# Substitutions in a minibinder against a MerR family transcriptional regulator

A helical tyrosine, offering both an aromatic face and a hydroxyl group, is the most distinctive residue of this site on the target, a MerR family transcriptional regulator from Bacillota. The binder is a helical protein of 67 residues. All structures and outcomes here are computational predictions, and none has been checked by experiment.

Target sequence: MVTISEIAEKLGITTPTLRYYEKLGIIKNIERSTNGIRNYSEKDVNWLQFLLRLKKMKMPLAQIIRYAELRYQGDKTIGERRRILFLQKEHLLSQISELRDSLDYLEQKIQIYNAMEDSQPAHGAELSISKE

Starting binder: QNNEELAEEFFEAMKDIMADLKESYPNGEKLLEILKKYEDKIKAGEIDEDEAFDGFIEEVMELAAEQ

Folding the sequences together gives this model.
Amino acid sequence: MVTISEIAEKLGITTPTLRYYEKLGIIKNIERSTNGIRNYSEKDVNWLQFLLRLKKMKMPLAQIIRYAELRYQGDKTIGERRRILFLQKEHLLSQISELRDSLDYLEQKIQIYNAMEDSQPAHGAELSISKE
Amino acid sequence: QNNEELAEEFFEAMKDIMADLKESYPNGEKLLEILKKYEDKIKAGEIDEDEAFDGFIEEVMELAAEQ
């Protein structure tokens, strides 16, 4: 069990961010100590780590809230939760395809310049400055 | 601590939340307008930081539900 300050530091987020997630229903049922301090279980920490990965993938907030609601309903919702993750996977694959196209274009440009540099010694007389 | 300092602390604490919301909502100007409203209420002594946080989140949640 860890306090809100400890988990915020561990995850590199602020304590208001954790309260925000609790207000949204993204994280629920946080235990409190006898002093009223929030204590996060290992299960809560693992969920928060997964949540942060979903956010880094740019999953829409509404989908993250829906995913969290389904998660707290238990194993009966695994099929629908898998569907949500599948749609996010398809989005990521589309982004990868766009980046791959950009990379391919850049590689072609680089290869053109490589051919031009290789041809300069063969086309020019002596590149005397390069021998120095 | 005076109300100006409390408003500044509120704004700094909300920076990560604002960055997250701007990626999720197309109208970042509306989000900033709402944040400034609650910051101004703190400056005026009308609410504390926790009330401002709750009010801000509730308004943003209403925007999310409309989308």

The tyrosine, target Y20, initially meets I17 and L21 from binder helix 1 and F53 and I57 from helix 3. Binder D20 and D50 form salt bridges with target K55 and R19, respectively. All substitutions are made in the incumbent, the best binder so far.

## 1. D20->P and L21->I

D20->P with L21->I lowers predicted affinity. No reliable complex is modelled, so the cause is inferred: proline removes the charge that pairs with target K55 and may distort helix 1, while isoleucine may fit target Y20 differently.

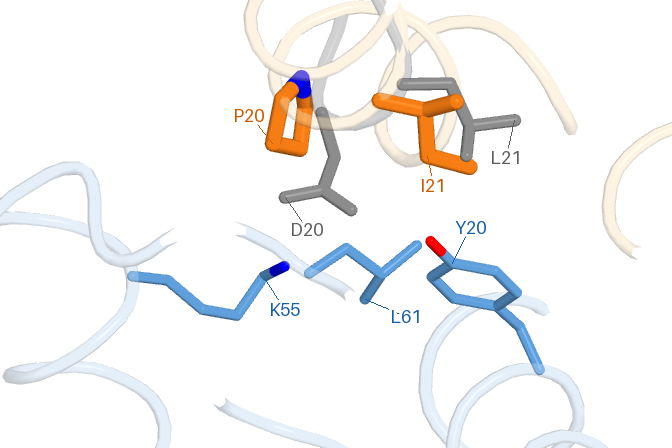
D20->P and L21->I overlaid on the incumbent's pose near target Y20, K55 and L61, with old side chains gray, new ones orange and target residues blue. These views use one predicted model apiece and draw its polar contacts as dashes; the text goes by what most predictions agree on, which may be fewer bonds.

## 2. K15->Q and I57->M

Predicted affinity is higher with K15->Q and I57->M, and both are carried forward. Position 15 makes no lasting target contact in either form. Binder I57 rests against target Y20 and K23, whereas M57 keeps only Y20. Flexible methionine may fit the ring better, but the contacts do not explain the gain.

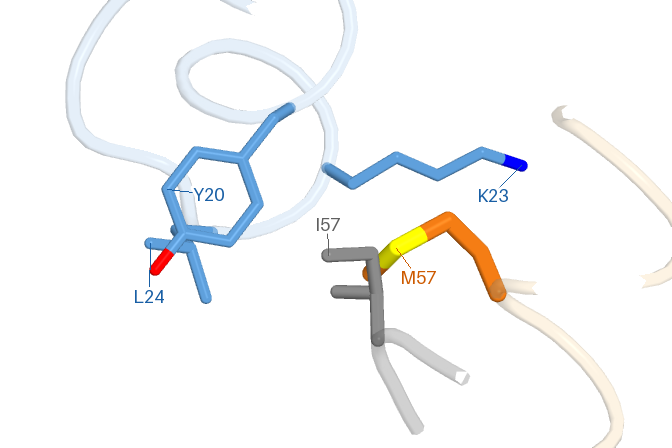
I57->M beside target Y20, K23 and L24.

## 3. I17->W and E23->L

Combining I17->W with E23->L gives much lower predicted affinity. Binder I17 fits against target P16, T17 and Y20, while E23 has no stable partner. The design cannot be placed with confidence, plausibly because tryptophan is too large for the space isoleucine fills.

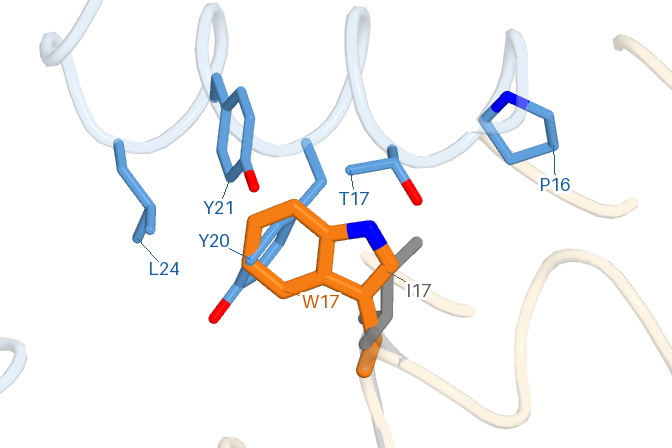
I17->W overlaid on the incumbent's pose near target P16, T17 and Y20.

## 4. Y25->L and N27->D

Y25->L and N27->D raise predicted affinity, and this design becomes the incumbent. Both positions lie in a binder loop and make no persistent target contact before or after. An effect on loop shape or overall charge is possible, but direct contacts offer no explanation.

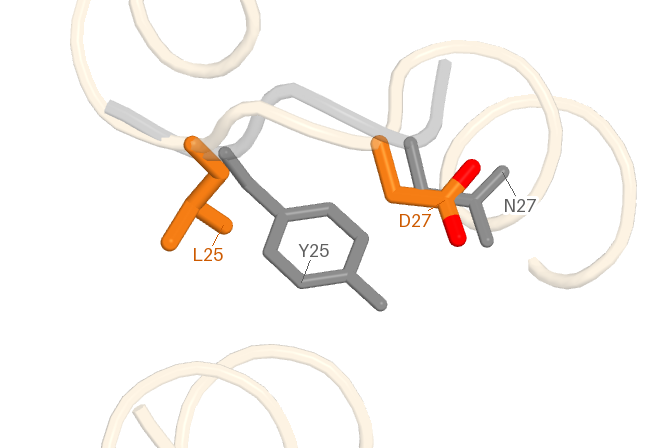
Y25->L and N27->D, with no target residue near enough to draw.

## 5. A13->R and F53->M

With A13->R and F53->M, predicted affinity falls sharply. In the incumbent, A13 lies against target T14 and P16, with a backbone hydrogen bond to T14, and binder F53 spans target P16, R19, Y20 and K23. No dependable binding mode remains. Arginine may crowd a close approach, and methionine lacks the broad face of phenylalanine.

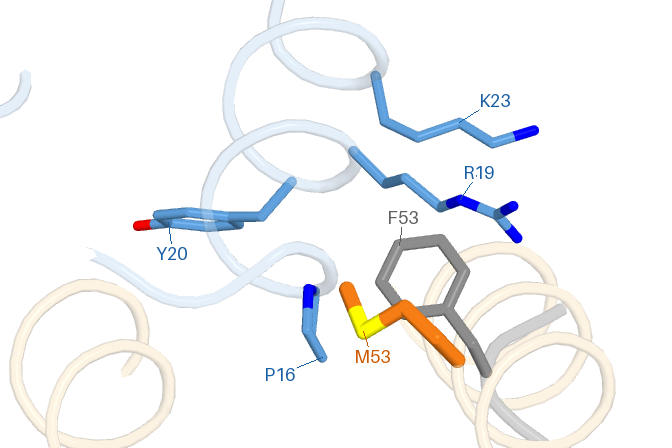
F53->M among target P16, R19, Y20 and K23.

## 6. E23->K and F53->M

Pairing E23->K with F53->M also leaves predicted affinity far lower. The charge reversal affects a residue without a regular target partner, and the complex is again uncertain. Loss of the F53 ring, shared with design 5, is the likely cause, although it is never tested alone.

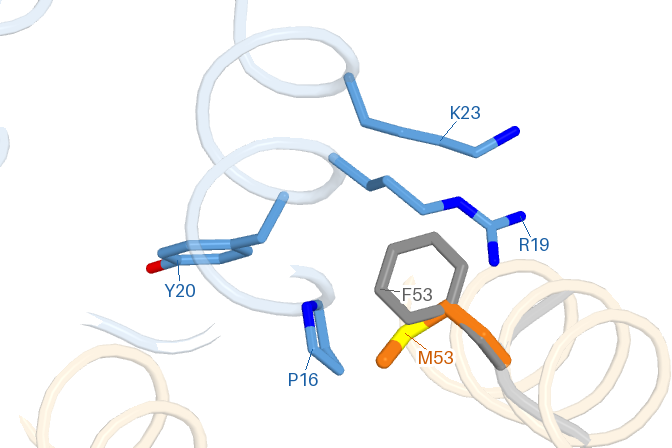
F53->M superposed on the incumbent's pose, with target P16, R19, Y20 and K23.

## 7. I17->V and D54->N

I17->V with D54->N leaves predicted affinity about level, so the incumbent stays. The smaller V17 keeps target T17 and Y20 but loses P16, which binder M14 now touches. On helix 3, N54 hydrogen bonds to target R19 where D54 forms a salt bridge. These replacement contacts may offset the losses.

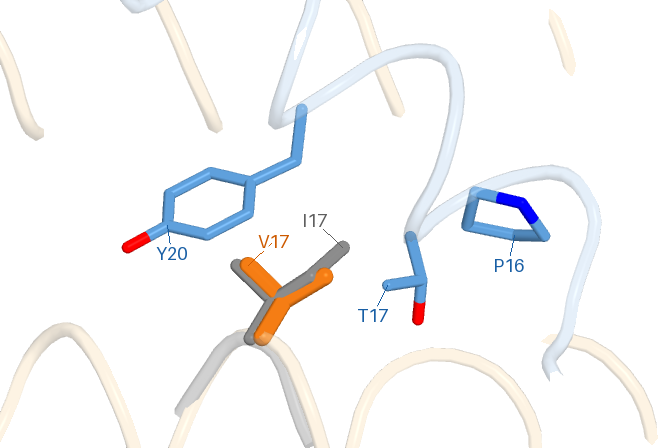
I17->V beside target P16, T17 and Y20.

## 8. S24->N and A64->M

S24->N and A64->M give much higher predicted affinity, and both enter the incumbent. On helix 1, S24 only grazes target L61, whereas N24 packs against it and hydrogen bonds to its backbone. On helix 3, M64 reaches target L24, which alanine does not engage. The longer amide and the longer nonpolar chain each appear to close a gap, though their contributions cannot be separated.

Elsewhere, binder E23 gains a salt bridge with target K58, and binder M57 meets target L24. Binder A13 gives up its hydrogen bond and close packing around target T14 and P16.

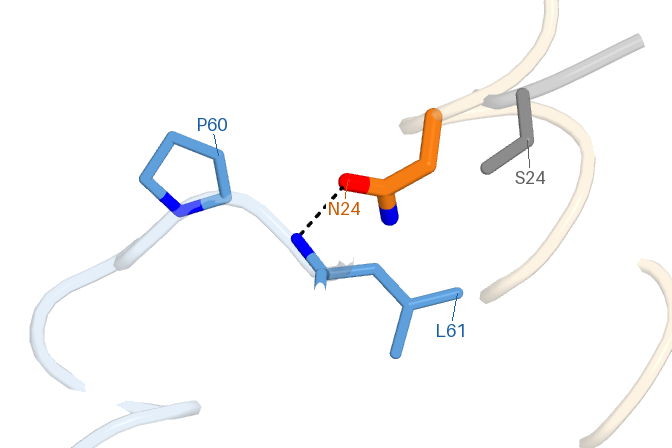
S24->N beside target P60 and L61.

## 9. I17->Y and D20->W

Predicted affinity drops steeply with I17->Y and D20->W. The incumbent's D20 contacts and hydrogen bonds to target Y20 while pairing with target K55. Tryptophan cannot supply that charge, and tyrosine at position 17 probably crowds target P16, T17 and Y20. No convincing complex emerges.

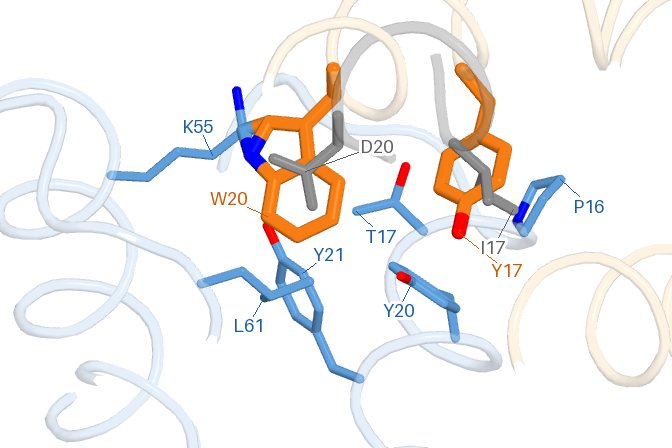
I17->Y and D20->W near target P16, T17, Y20 and K55.

## 10. I17->V and M64->E

The design carrying I17->V and M64->E has far lower predicted affinity. Binder V17 keeps target P16 and Y20 but loses T17, and binder E64 no longer engages target L24. The hydrogen bonds from binder D20 and N24 and the E23 salt bridge disappear, although A13 regains its earlier contacts. Since valine is tolerated in design 7, suspicion falls on placing a carboxylate beside a nonpolar leucine.

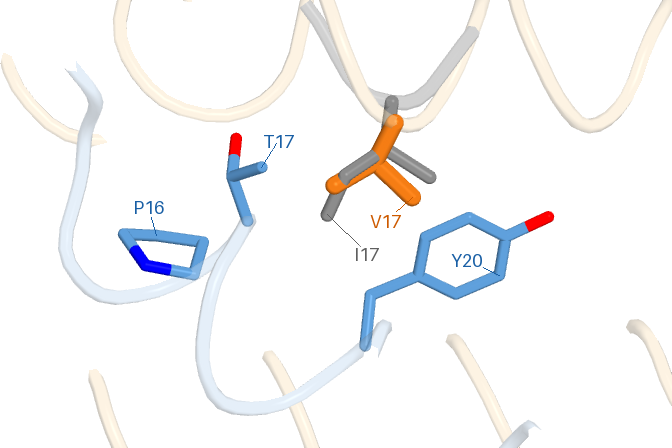
I17->V with target P16, T17 and Y20.

## 11. D16->L and M57->Y

D16->L together with M57->Y lowers predicted affinity greatly. Binder D16 only brushes target T14 and T17, whereas binder M57 nestles among target Y20, K23 and L24. A rigid ring may not fit there, but without a trustworthy pose either substitution could be responsible.

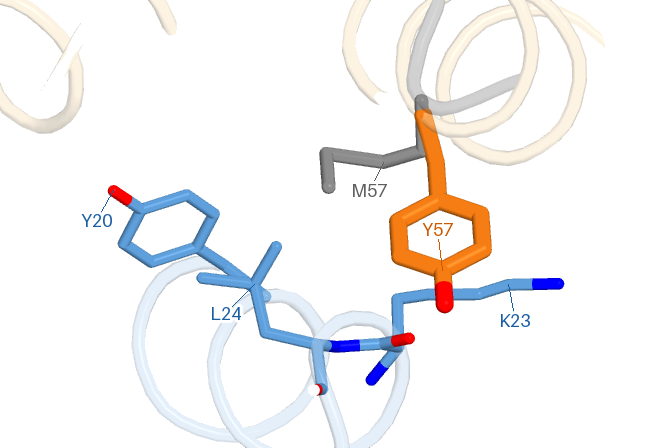
M57->Y overlaid on the incumbent's pose near target Y20, K23 and L24.

## 12. A13->S and M64->R

Predicted affinity is lower for A13->S with M64->R. Binder S13 skims target T14 and P16, remaining marginal like alanine. Binder R64 still lies against target L24, presumably through its aliphatic stem, which may explain a milder decline than with glutamate. Binder F53 gains target P16, but binder E23 and M57 lose target K58 and L24, respectively.

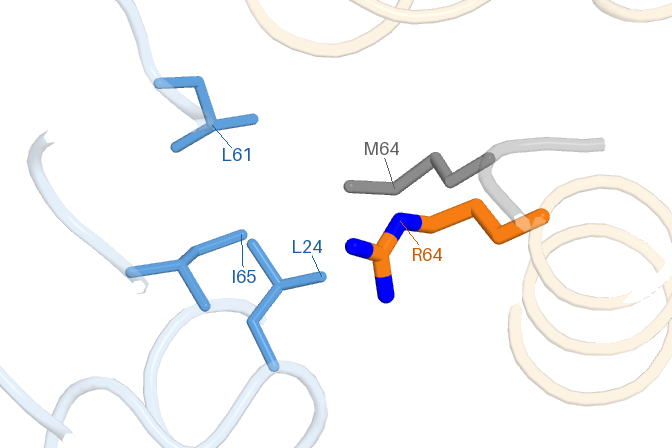
M64->R near target L24, L61 and I65.

## 13. E23->Y and N24->M

E23->Y and N24->M bring a large fall in predicted affinity. Binder Y23 forfeits the salt bridge to target K58 and finds no other partner. Binder M24 touches target L61 and A62 but lacks asparagine's hydrogen bond. Again, binder F53 gains target P16 and binder M57 loses target L24. Nonpolar contact seems a poor replacement for the polar links at this end of helix 1.

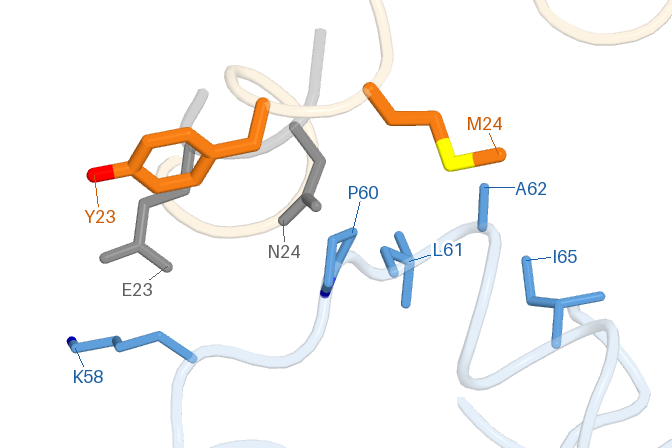
E23->Y and N24->M near target K58, L61 and A62.

## 14. A13->Y and E23->Y

For A13->Y with E23->Y, predicted affinity is much lower. A bulky ring replaces an alanine that lightly touches target P16, and the acidic partner of target K58 is removed. Crowding and lost charge pairing are both plausible, as the binder's placement is unresolved.

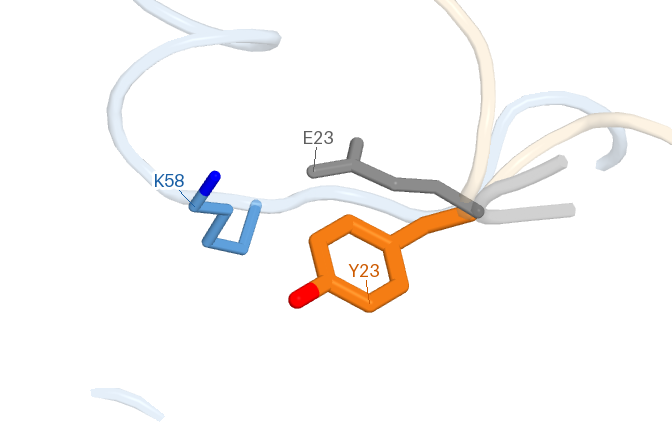
E23->Y superposed on the incumbent's pose beside target K58.

## 15. N24->E and M64->A

N24->E and the reversion M64->A make predicted affinity far lower. Binder E24 stays against target L61 without the backbone hydrogen bond, and binder A64 falls short of target L24. Binder E23, D54 and M57 also lose target K58, K23 and L24, respectively. Renewed contacts from binder A13 to target T14 and from binder F53 to target P16 apparently do not compensate.

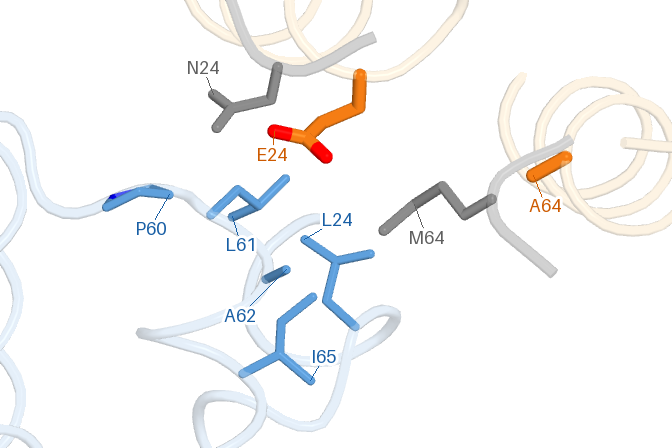
N24->E and M64->A near target L24, P60 and L61.

## 16. K36->R and M61->L

K36->R and M61->L leave predicted affinity essentially unchanged and are not retained. Position 36, on helix 2, engages the target in neither form, and either side chain at 61 only grazes target K23 and L24. Binder M57 loses target L24, suggesting that this contact is dispensable.

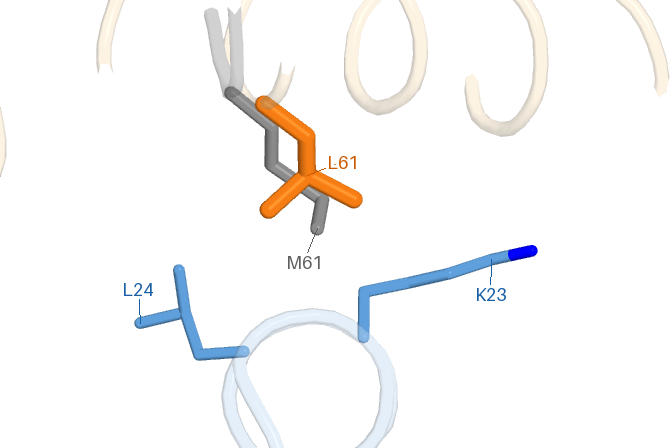
M61->L beside target K23 and L24.

## What the target wants from a binder

Design 8 is the best overall, with much higher predicted affinity than the start. It carries K15->Q, S24->N, Y25->L, N27->D, I57->M and A64->M.

Final binder: QNNEELAEEFFEAMQDIMADLKENLPDGEKLLEILKKYEDKIKAGEIDEDEAFDGFMEEVMELMAEQ

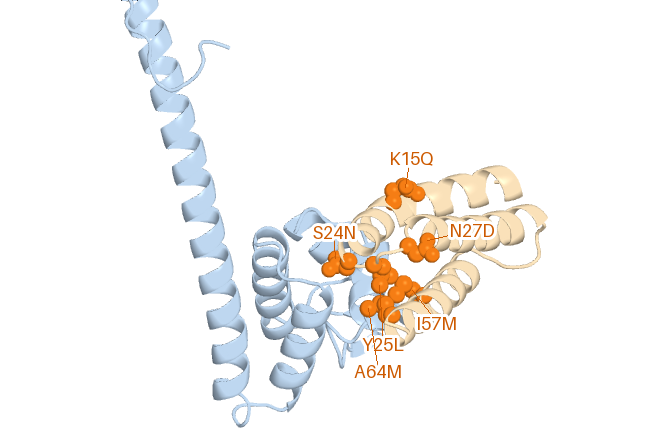
The final complex, with the target pale blue, the binder pale orange and side chains that differ from the start as orange spheres.

The predictions favor a nonpolar cradle for target Y20, built from medium-sized side chains at binder positions 17, 21 and 57 and phenylalanine at 53. Around it, they favor acids facing the target's basic residues: binder D20 with target K55, E23 with target K58, D50 with target R19, and D54 with target R19 and K23. The preferred interface also extends to target L61 through a hydrogen-bonding asparagine at binder position 24, and to target L24 through a long, uncharged methionine at 64.

Because substitutions come in pairs, preferences at single positions remain inferences. Conservative changes at binder positions 17, 54 and 61 can be tolerated. The predictions argue against large side chains at 13, aromatic rings at 17 or 57, losing the ring at 53, removing the acids at 20 or 23, replacing the asparagine at 24, and placing a charge at 64.